Engineer: The surface to cover is a stretch of strands, with neighbouring loops and helices, on a DUF1488 family protein from Paraburkholderia tropica. The binder is an antibody Fv, numbered sequentially along each chain.

Target: MLISFPADPLPQVNRRVLSFYVLVDSVDIVCEISFEALEDHFGVNTRSGQSVVDAFHAHREEFASLVGHTVSHRLHGRRCQIFSRDIVYARAERHA

Starting design: VH: EVQLVESGGGLVQPDGSLRLSCAVSGYTFSSYITINWIRQTPGKGLEWVASVDNRDFTQYNPSVKGRITISRDGSKNTFYLQMNSLRAEDTAVYYCAKDPDDFTQQGFDVWGQGTLVTVSS VL: DIQLTQSPSSLSASVGDRVTITCRASKSLLLHVDLEVNWYQQKPGRAPKLLIYATSILQSGVPSRFSGSGSGTHFTLTISSLQPEDFATYYCQQNFIDPYTFGQGTKVEIK

Analyst: Every structure and outcome here reflects a computational prediction of the interface, with nothing measured in a lab.

Engineer: What does heavy-chain Q59N do in the first round?

Analyst: Predicted affinity decreases. The swap shortens a CDR-H2 amide, but neither this variant nor the start has a reliable pose, so contacts cannot explain it.

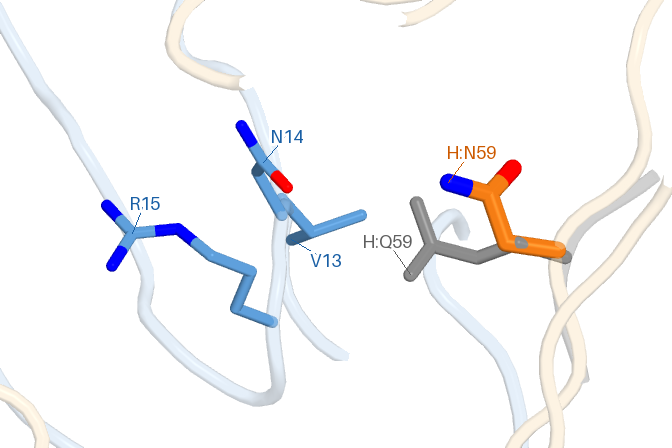
Heavy-chain Q59N with target V13, N14 and R15; close-ups show old side chains gray, new ones orange and target residues blue. Dashes in these pictures mark polar contacts in a single prediction; a bond that most other predictions lack is treated as absent in the text.

Engineer: And heavy-chain Y32S?

Analyst: Predicted binding is reduced. CDR-H1 trades an aromatic ring for a small polar group, with its placement still uncertain.

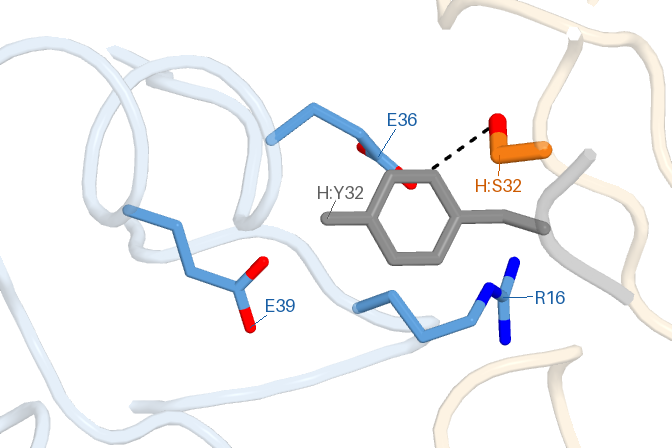
Heavy-chain Y32S with target R16, E36 and E39.

Engineer: What about heavy-chain D56H/T104S with light-chain V33T?

Analyst: That is expected to be a weaker binder. CDR-H2, CDR-H3 and CDR-L1 change together without a trustworthy pose, so no single swap takes the blame.

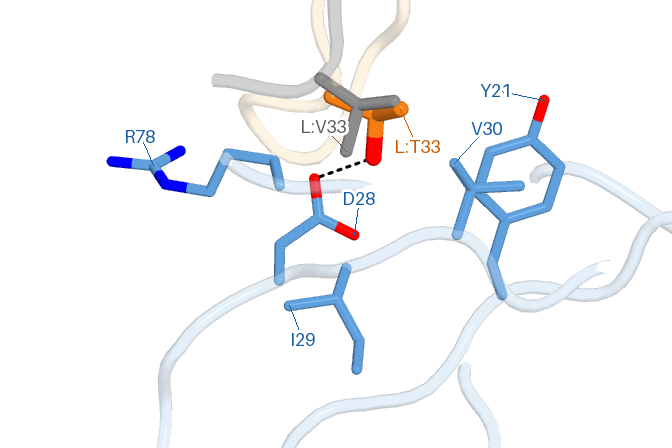
Light-chain V33T with target Y21, D28, I29, V30 and R78.

Engineer: Heavy-chain D99I?

Analyst: Predicted affinity decreases. A CDR-H3 acid becomes hydrophobic, though its partners are unresolved.

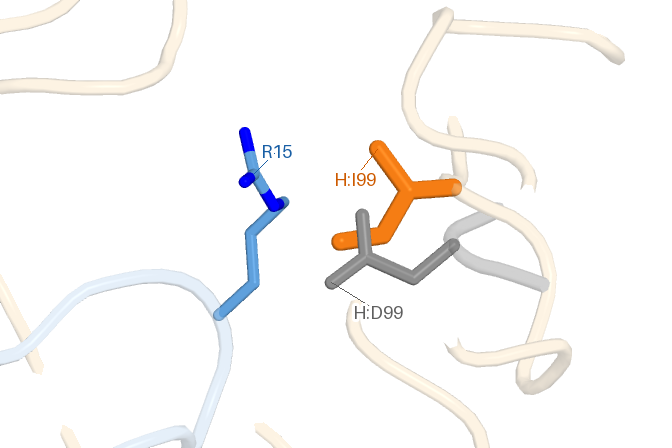
Heavy-chain D99I with target R15.

Engineer: How does light-chain D98E fare?

Analyst: It reduces predicted binding. The CDR-L3 side chain lengthens and keeps its charge; the uncertain structure offers no reason for the loss.

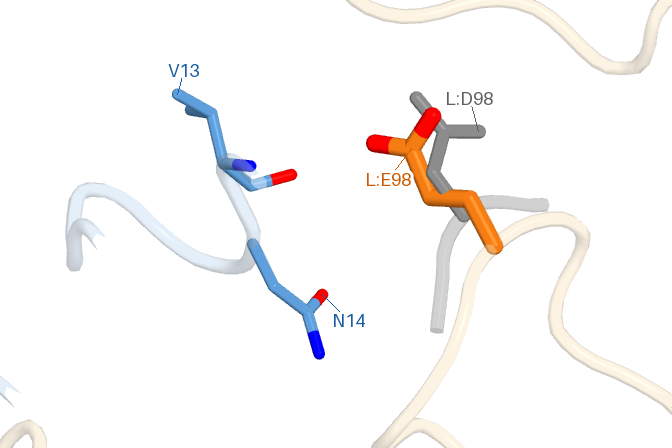
Light-chain D98E with target V13 and N14.

Engineer: And heavy-chain Y32G?

Analyst: A weaker binder is expected. Like serine, glycine removes bulk, which may matter here, although no dependable contacts support that inference.

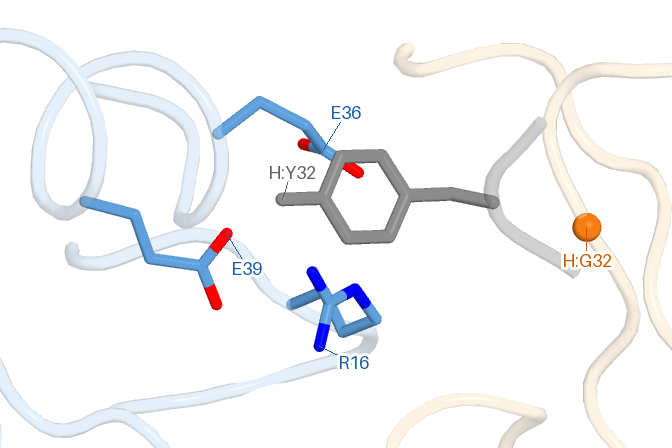
Heavy-chain Y32G with target R16, E36 and E39.

Engineer: Heavy-chain Y32W/F57L with light-chain L30D?

Analyst: Predicted affinity decreases. A larger CDR-H1 ring, a lost CDR-H2 ring and a new CDR-L1 charge arrive together, with no settled pose to interpret.

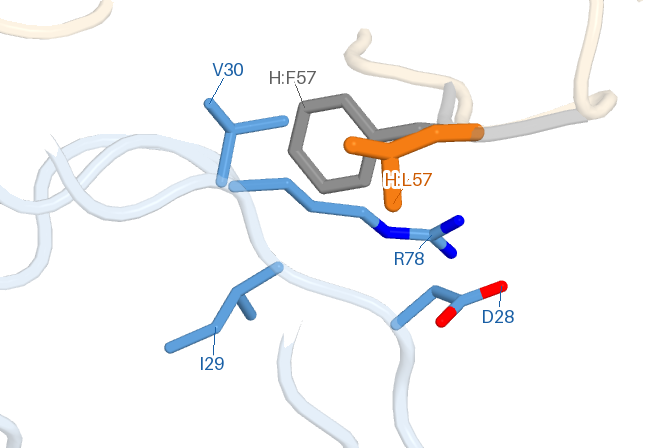
Heavy-chain F57L, with the old binder overlaid on the new pose, and target D28, I29, V30 and R78.

Engineer: What about light-chain H32D?

Analyst: Predicted binding is reduced. CDR-L1 gains an acid, but the docking remains doubtful. The start is still the running best.

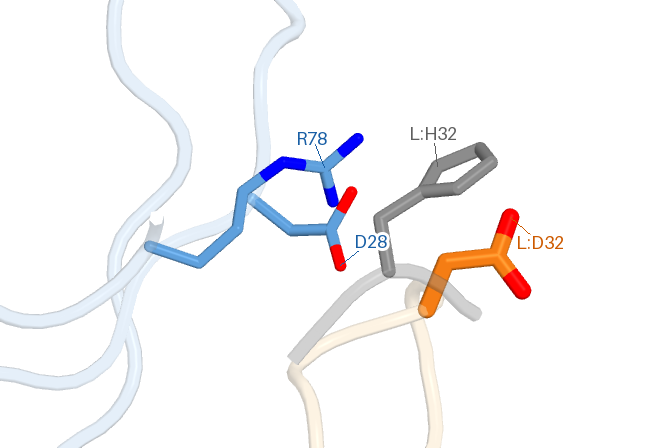
Light-chain H32D with target D28 and R78.

Engineer: And light-chain L31P?

Analyst: Predicted affinity increases, making this the running best. A credible pose emerges, in which the proline only grazes target D28. Proline restricts the backbone, so it may help by shaping CDR-L1.

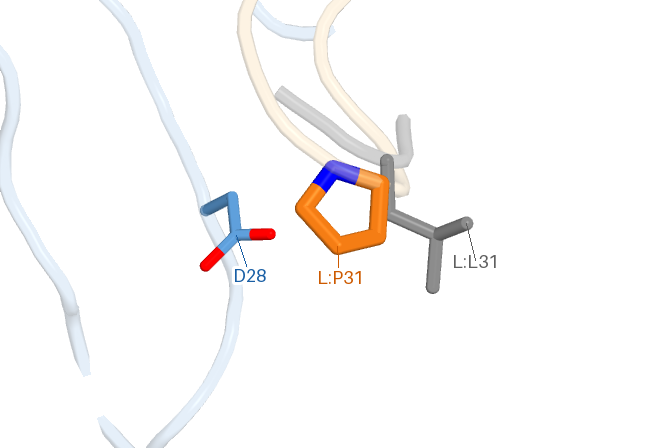
Light-chain L31P with target D28.

Engineer: What does light-chain F96E do?

Analyst: Predicted binding is improved, and the swap stays. In CDR-L3, phenylalanine rests against target V30 and R79. Glutamate keeps the backbone hydrogen bond to target N14 and forms a salt bridge with target R79, which plausibly outweighs repulsion from nearby target E32.

CDR-L1 contacts shift too. Light-chain D34 gains a backbone hydrogen bond to target R79, while light-chain L29, H32 and V33 lose contacts with target Y21, R78 and D28, respectively.

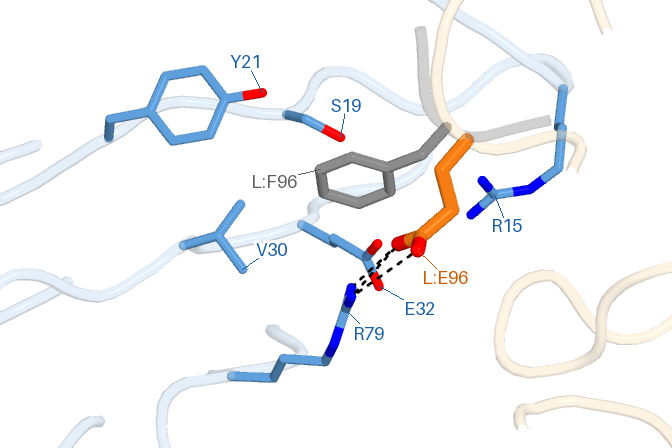
Light-chain F96E with target V30, E32 and R79.

Engineer: Heavy-chain T34V/Q106E with light-chain Y100F?

Analyst: Predicted affinity decreases sharply, so the set is dropped. Light-chain F100 still lies against target N14 but lacks the hydroxyl that bonds to the target R15 backbone. Heavy-chain 106 goes from brushing target R15 to placing an acid near target E32, and heavy-chain Y32 loses its hydrogen bond to target E39.

Any of these could hurt, despite closer packing of heavy-chain V34 against target R16 and a new salt bridge from heavy-chain D56 to target R47.

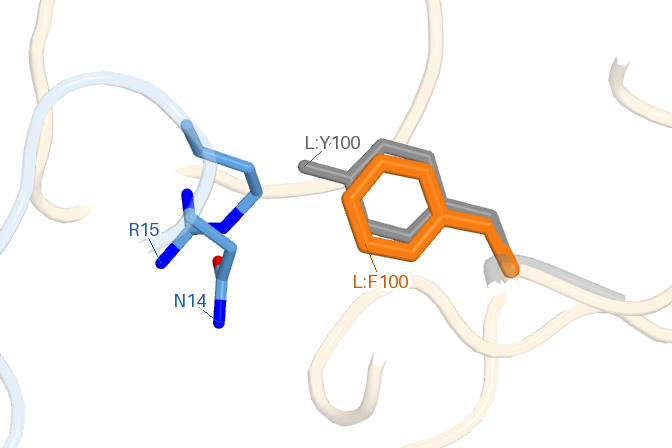
Light-chain Y100F with target N14 and R15.

Engineer: How about heavy-chain F57L/T104W with light-chain D34S?

Analyst: This is expected to be a stronger binder and becomes the running best. Heavy-chain L57 keeps target F35 and S48 but lets go of V13 and G49. Heavy-chain W104 retains target Q81 and F83, reaches V17, E32 and I33, and makes a backbone hydrogen bond to R15. It may displace heavy-chain F103, which loses target E32, Q81 and F83.

Light-chain S34 preserves the backbone bond to target R79. Heavy-chain Q106 gains packing with target R15, as do light-chain L29 and L30 with target Y21 and D28. The credit belongs to the whole set.

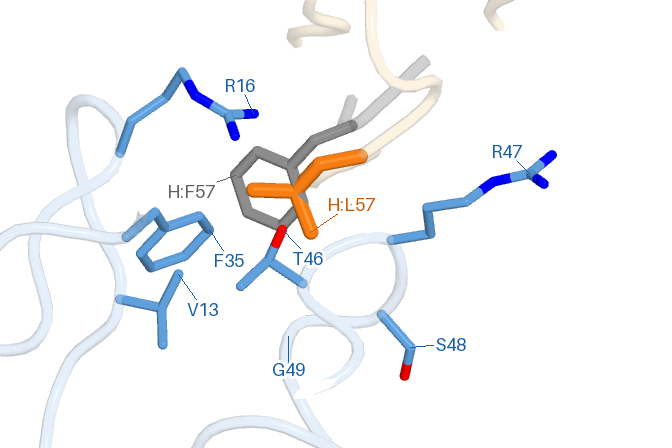
Heavy-chain F57L with target V13, F35, S48 and G49.

Engineer: And heavy-chain Y32I/W104T with light-chain L30F?

Analyst: Predicted affinity increases, and all three carry forward. Light-chain F30 keeps target P9 and Y21, gives up D28, and adds Q12, F20 and V30, a largely hydrophobic patch that should suit a ring. Heavy-chain I32 leans on target R16 as tyrosine does.

Restoring heavy-chain T104 narrows its contacts to target Q81 and F83. Heavy-chain F103 regains target E32 and F83, and heavy-chain Q105 gains a backbone bond to target R15. Light-chain H32 and I97 lose packing with target R78 and Q12, and light-chain Y100 loses a hydrogen bond to target N14. This round cannot separate the swaps' contributions.

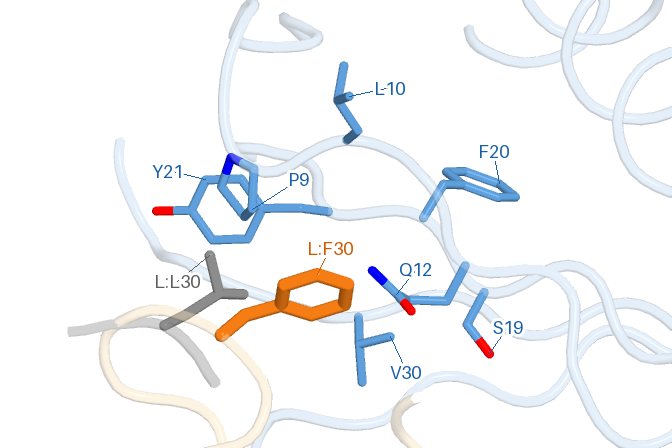
Light-chain L30F with target P9, Q12, F20, Y21 and V30.

Engineer: Heavy-chain Q106T?

Analyst: Predicted binding is essentially unchanged, so glutamine stays. The shorter threonine only skims target R15, suggesting that glutamine's fuller contact adds little.

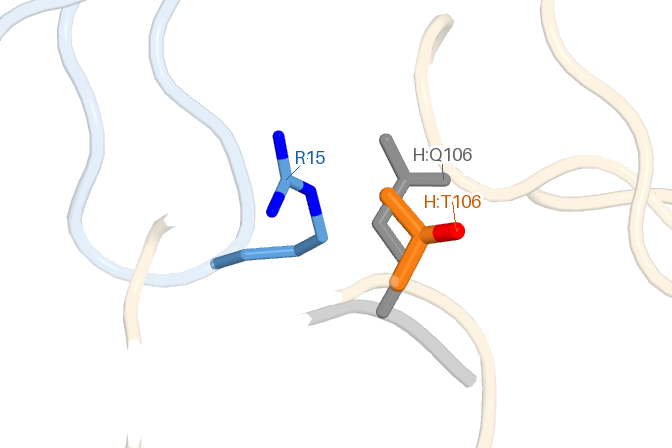
Heavy-chain Q106T with target R15.

Engineer: What about heavy-chain D99K?

Analyst: Predicted binding is greatly reduced, and the running best stands. Aspartate hardly meets target R15, and lysine finds no lasting partner. Yet heavy-chain F103 and Q105 lose their backbone bonds to target R15, and heavy-chain T104 leaves target Q81. Since isoleucine also fares worse, aspartate may support the shape of CDR-H3; lysine could additionally repel the arginine.

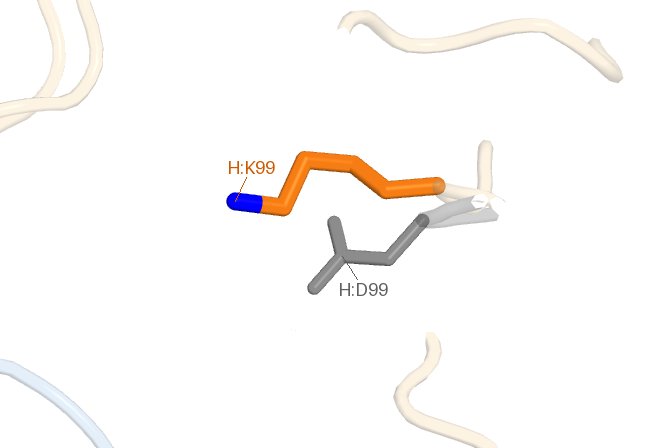
Heavy-chain D99K, with the old binder overlaid on the new pose.

Engineer: And heavy-chain D53W/R55E with light-chain E36Q?

Analyst: A much weaker binder is expected, so none is kept. Heavy-chain W53 lies against target R15 and R16 but forfeits the salt bridge to R16. Heavy-chain E55 escapes arginine's repulsion from target R16, but loses the bridge to target E39 and holds no stable contact. Light-chain Q36 touches target R79 without pairing charges.

Heavy-chain T34 gains a hydrogen bond to target R16, while heavy-chain F103 and Q105 lose their contacts with target E32 and R15, respectively. The missing salt bridges are a likely cause, though none is tested alone.

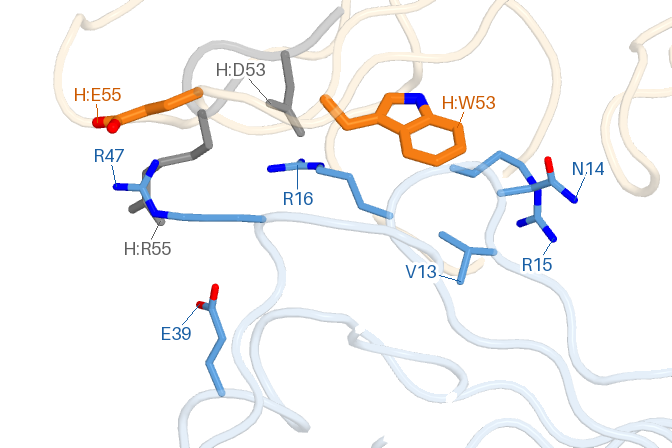
Heavy-chain D53W/R55E with target R15, R16, E39 and R47.

Engineer: Which design is best overall?

Analyst: The one carrying heavy-chain Y32I/F57L and light-chain L30F/L31P/D34S/F96E. Its predicted binding is greatly improved over the start, and its interface is modelled with confidence.

Final design: VH: EVQLVESGGGLVQPDGSLRLSCAVSGYTFSSIITINWIRQTPGKGLEWVASVDNRDLTQYNPSVKGRITISRDGSKNTFYLQMNSLRAEDTAVYYCAKDPDDFTQQGFDVWGQGTLVTVSS VL: DIQLTQSPSSLSASVGDRVTITCRASKSLFPHVSLEVNWYQQKPGRAPKLLIYATSILQSGVPSRFSGSGSGTHFTLTISSLQPEDFATYYCQQNEIDPYTFGQGTKVEIK

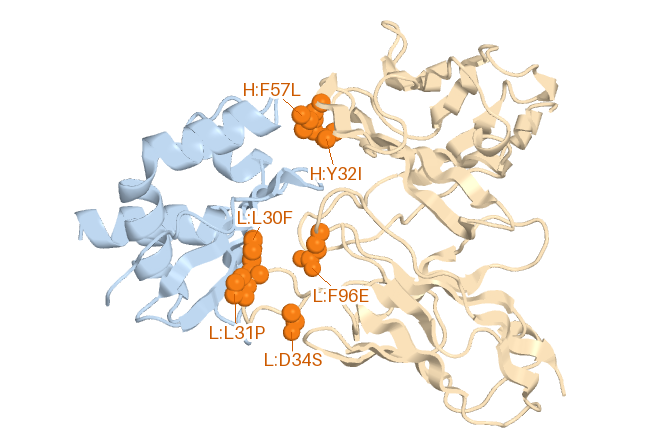
The final complex, with the target pale blue, the binder pale orange and side chains that differ from the start as orange spheres.

Engineer: What does this target want from a binder?

Analyst: The predictions favor complementary charges: light-chain E36 and E96 at target R79, heavy-chain D53 at target R16, and heavy-chain R55 at target E39. They also favor hydrogen bonds around target N14 and R15, from the heavy-chain Q59 amide, the light-chain Y100 hydroxyl, and backbone contacts involving heavy-chain F103 and Q105 and light-chain N95 and E96.

The preferred packing uses aromatics at light-chain 30 and heavy-chain 103, with aliphatics at heavy-chain 32 and 57, though no round isolates their benefit. Light-chain P31 and heavy-chain D99 appear to shape their loops, while heavy-chain 106 tolerates threonine. The predictions argue against tiny residues at heavy-chain 32, replacing the acid at heavy-chain 99, and combinations that strip away salt bridges or hydrogen bonds to target R15.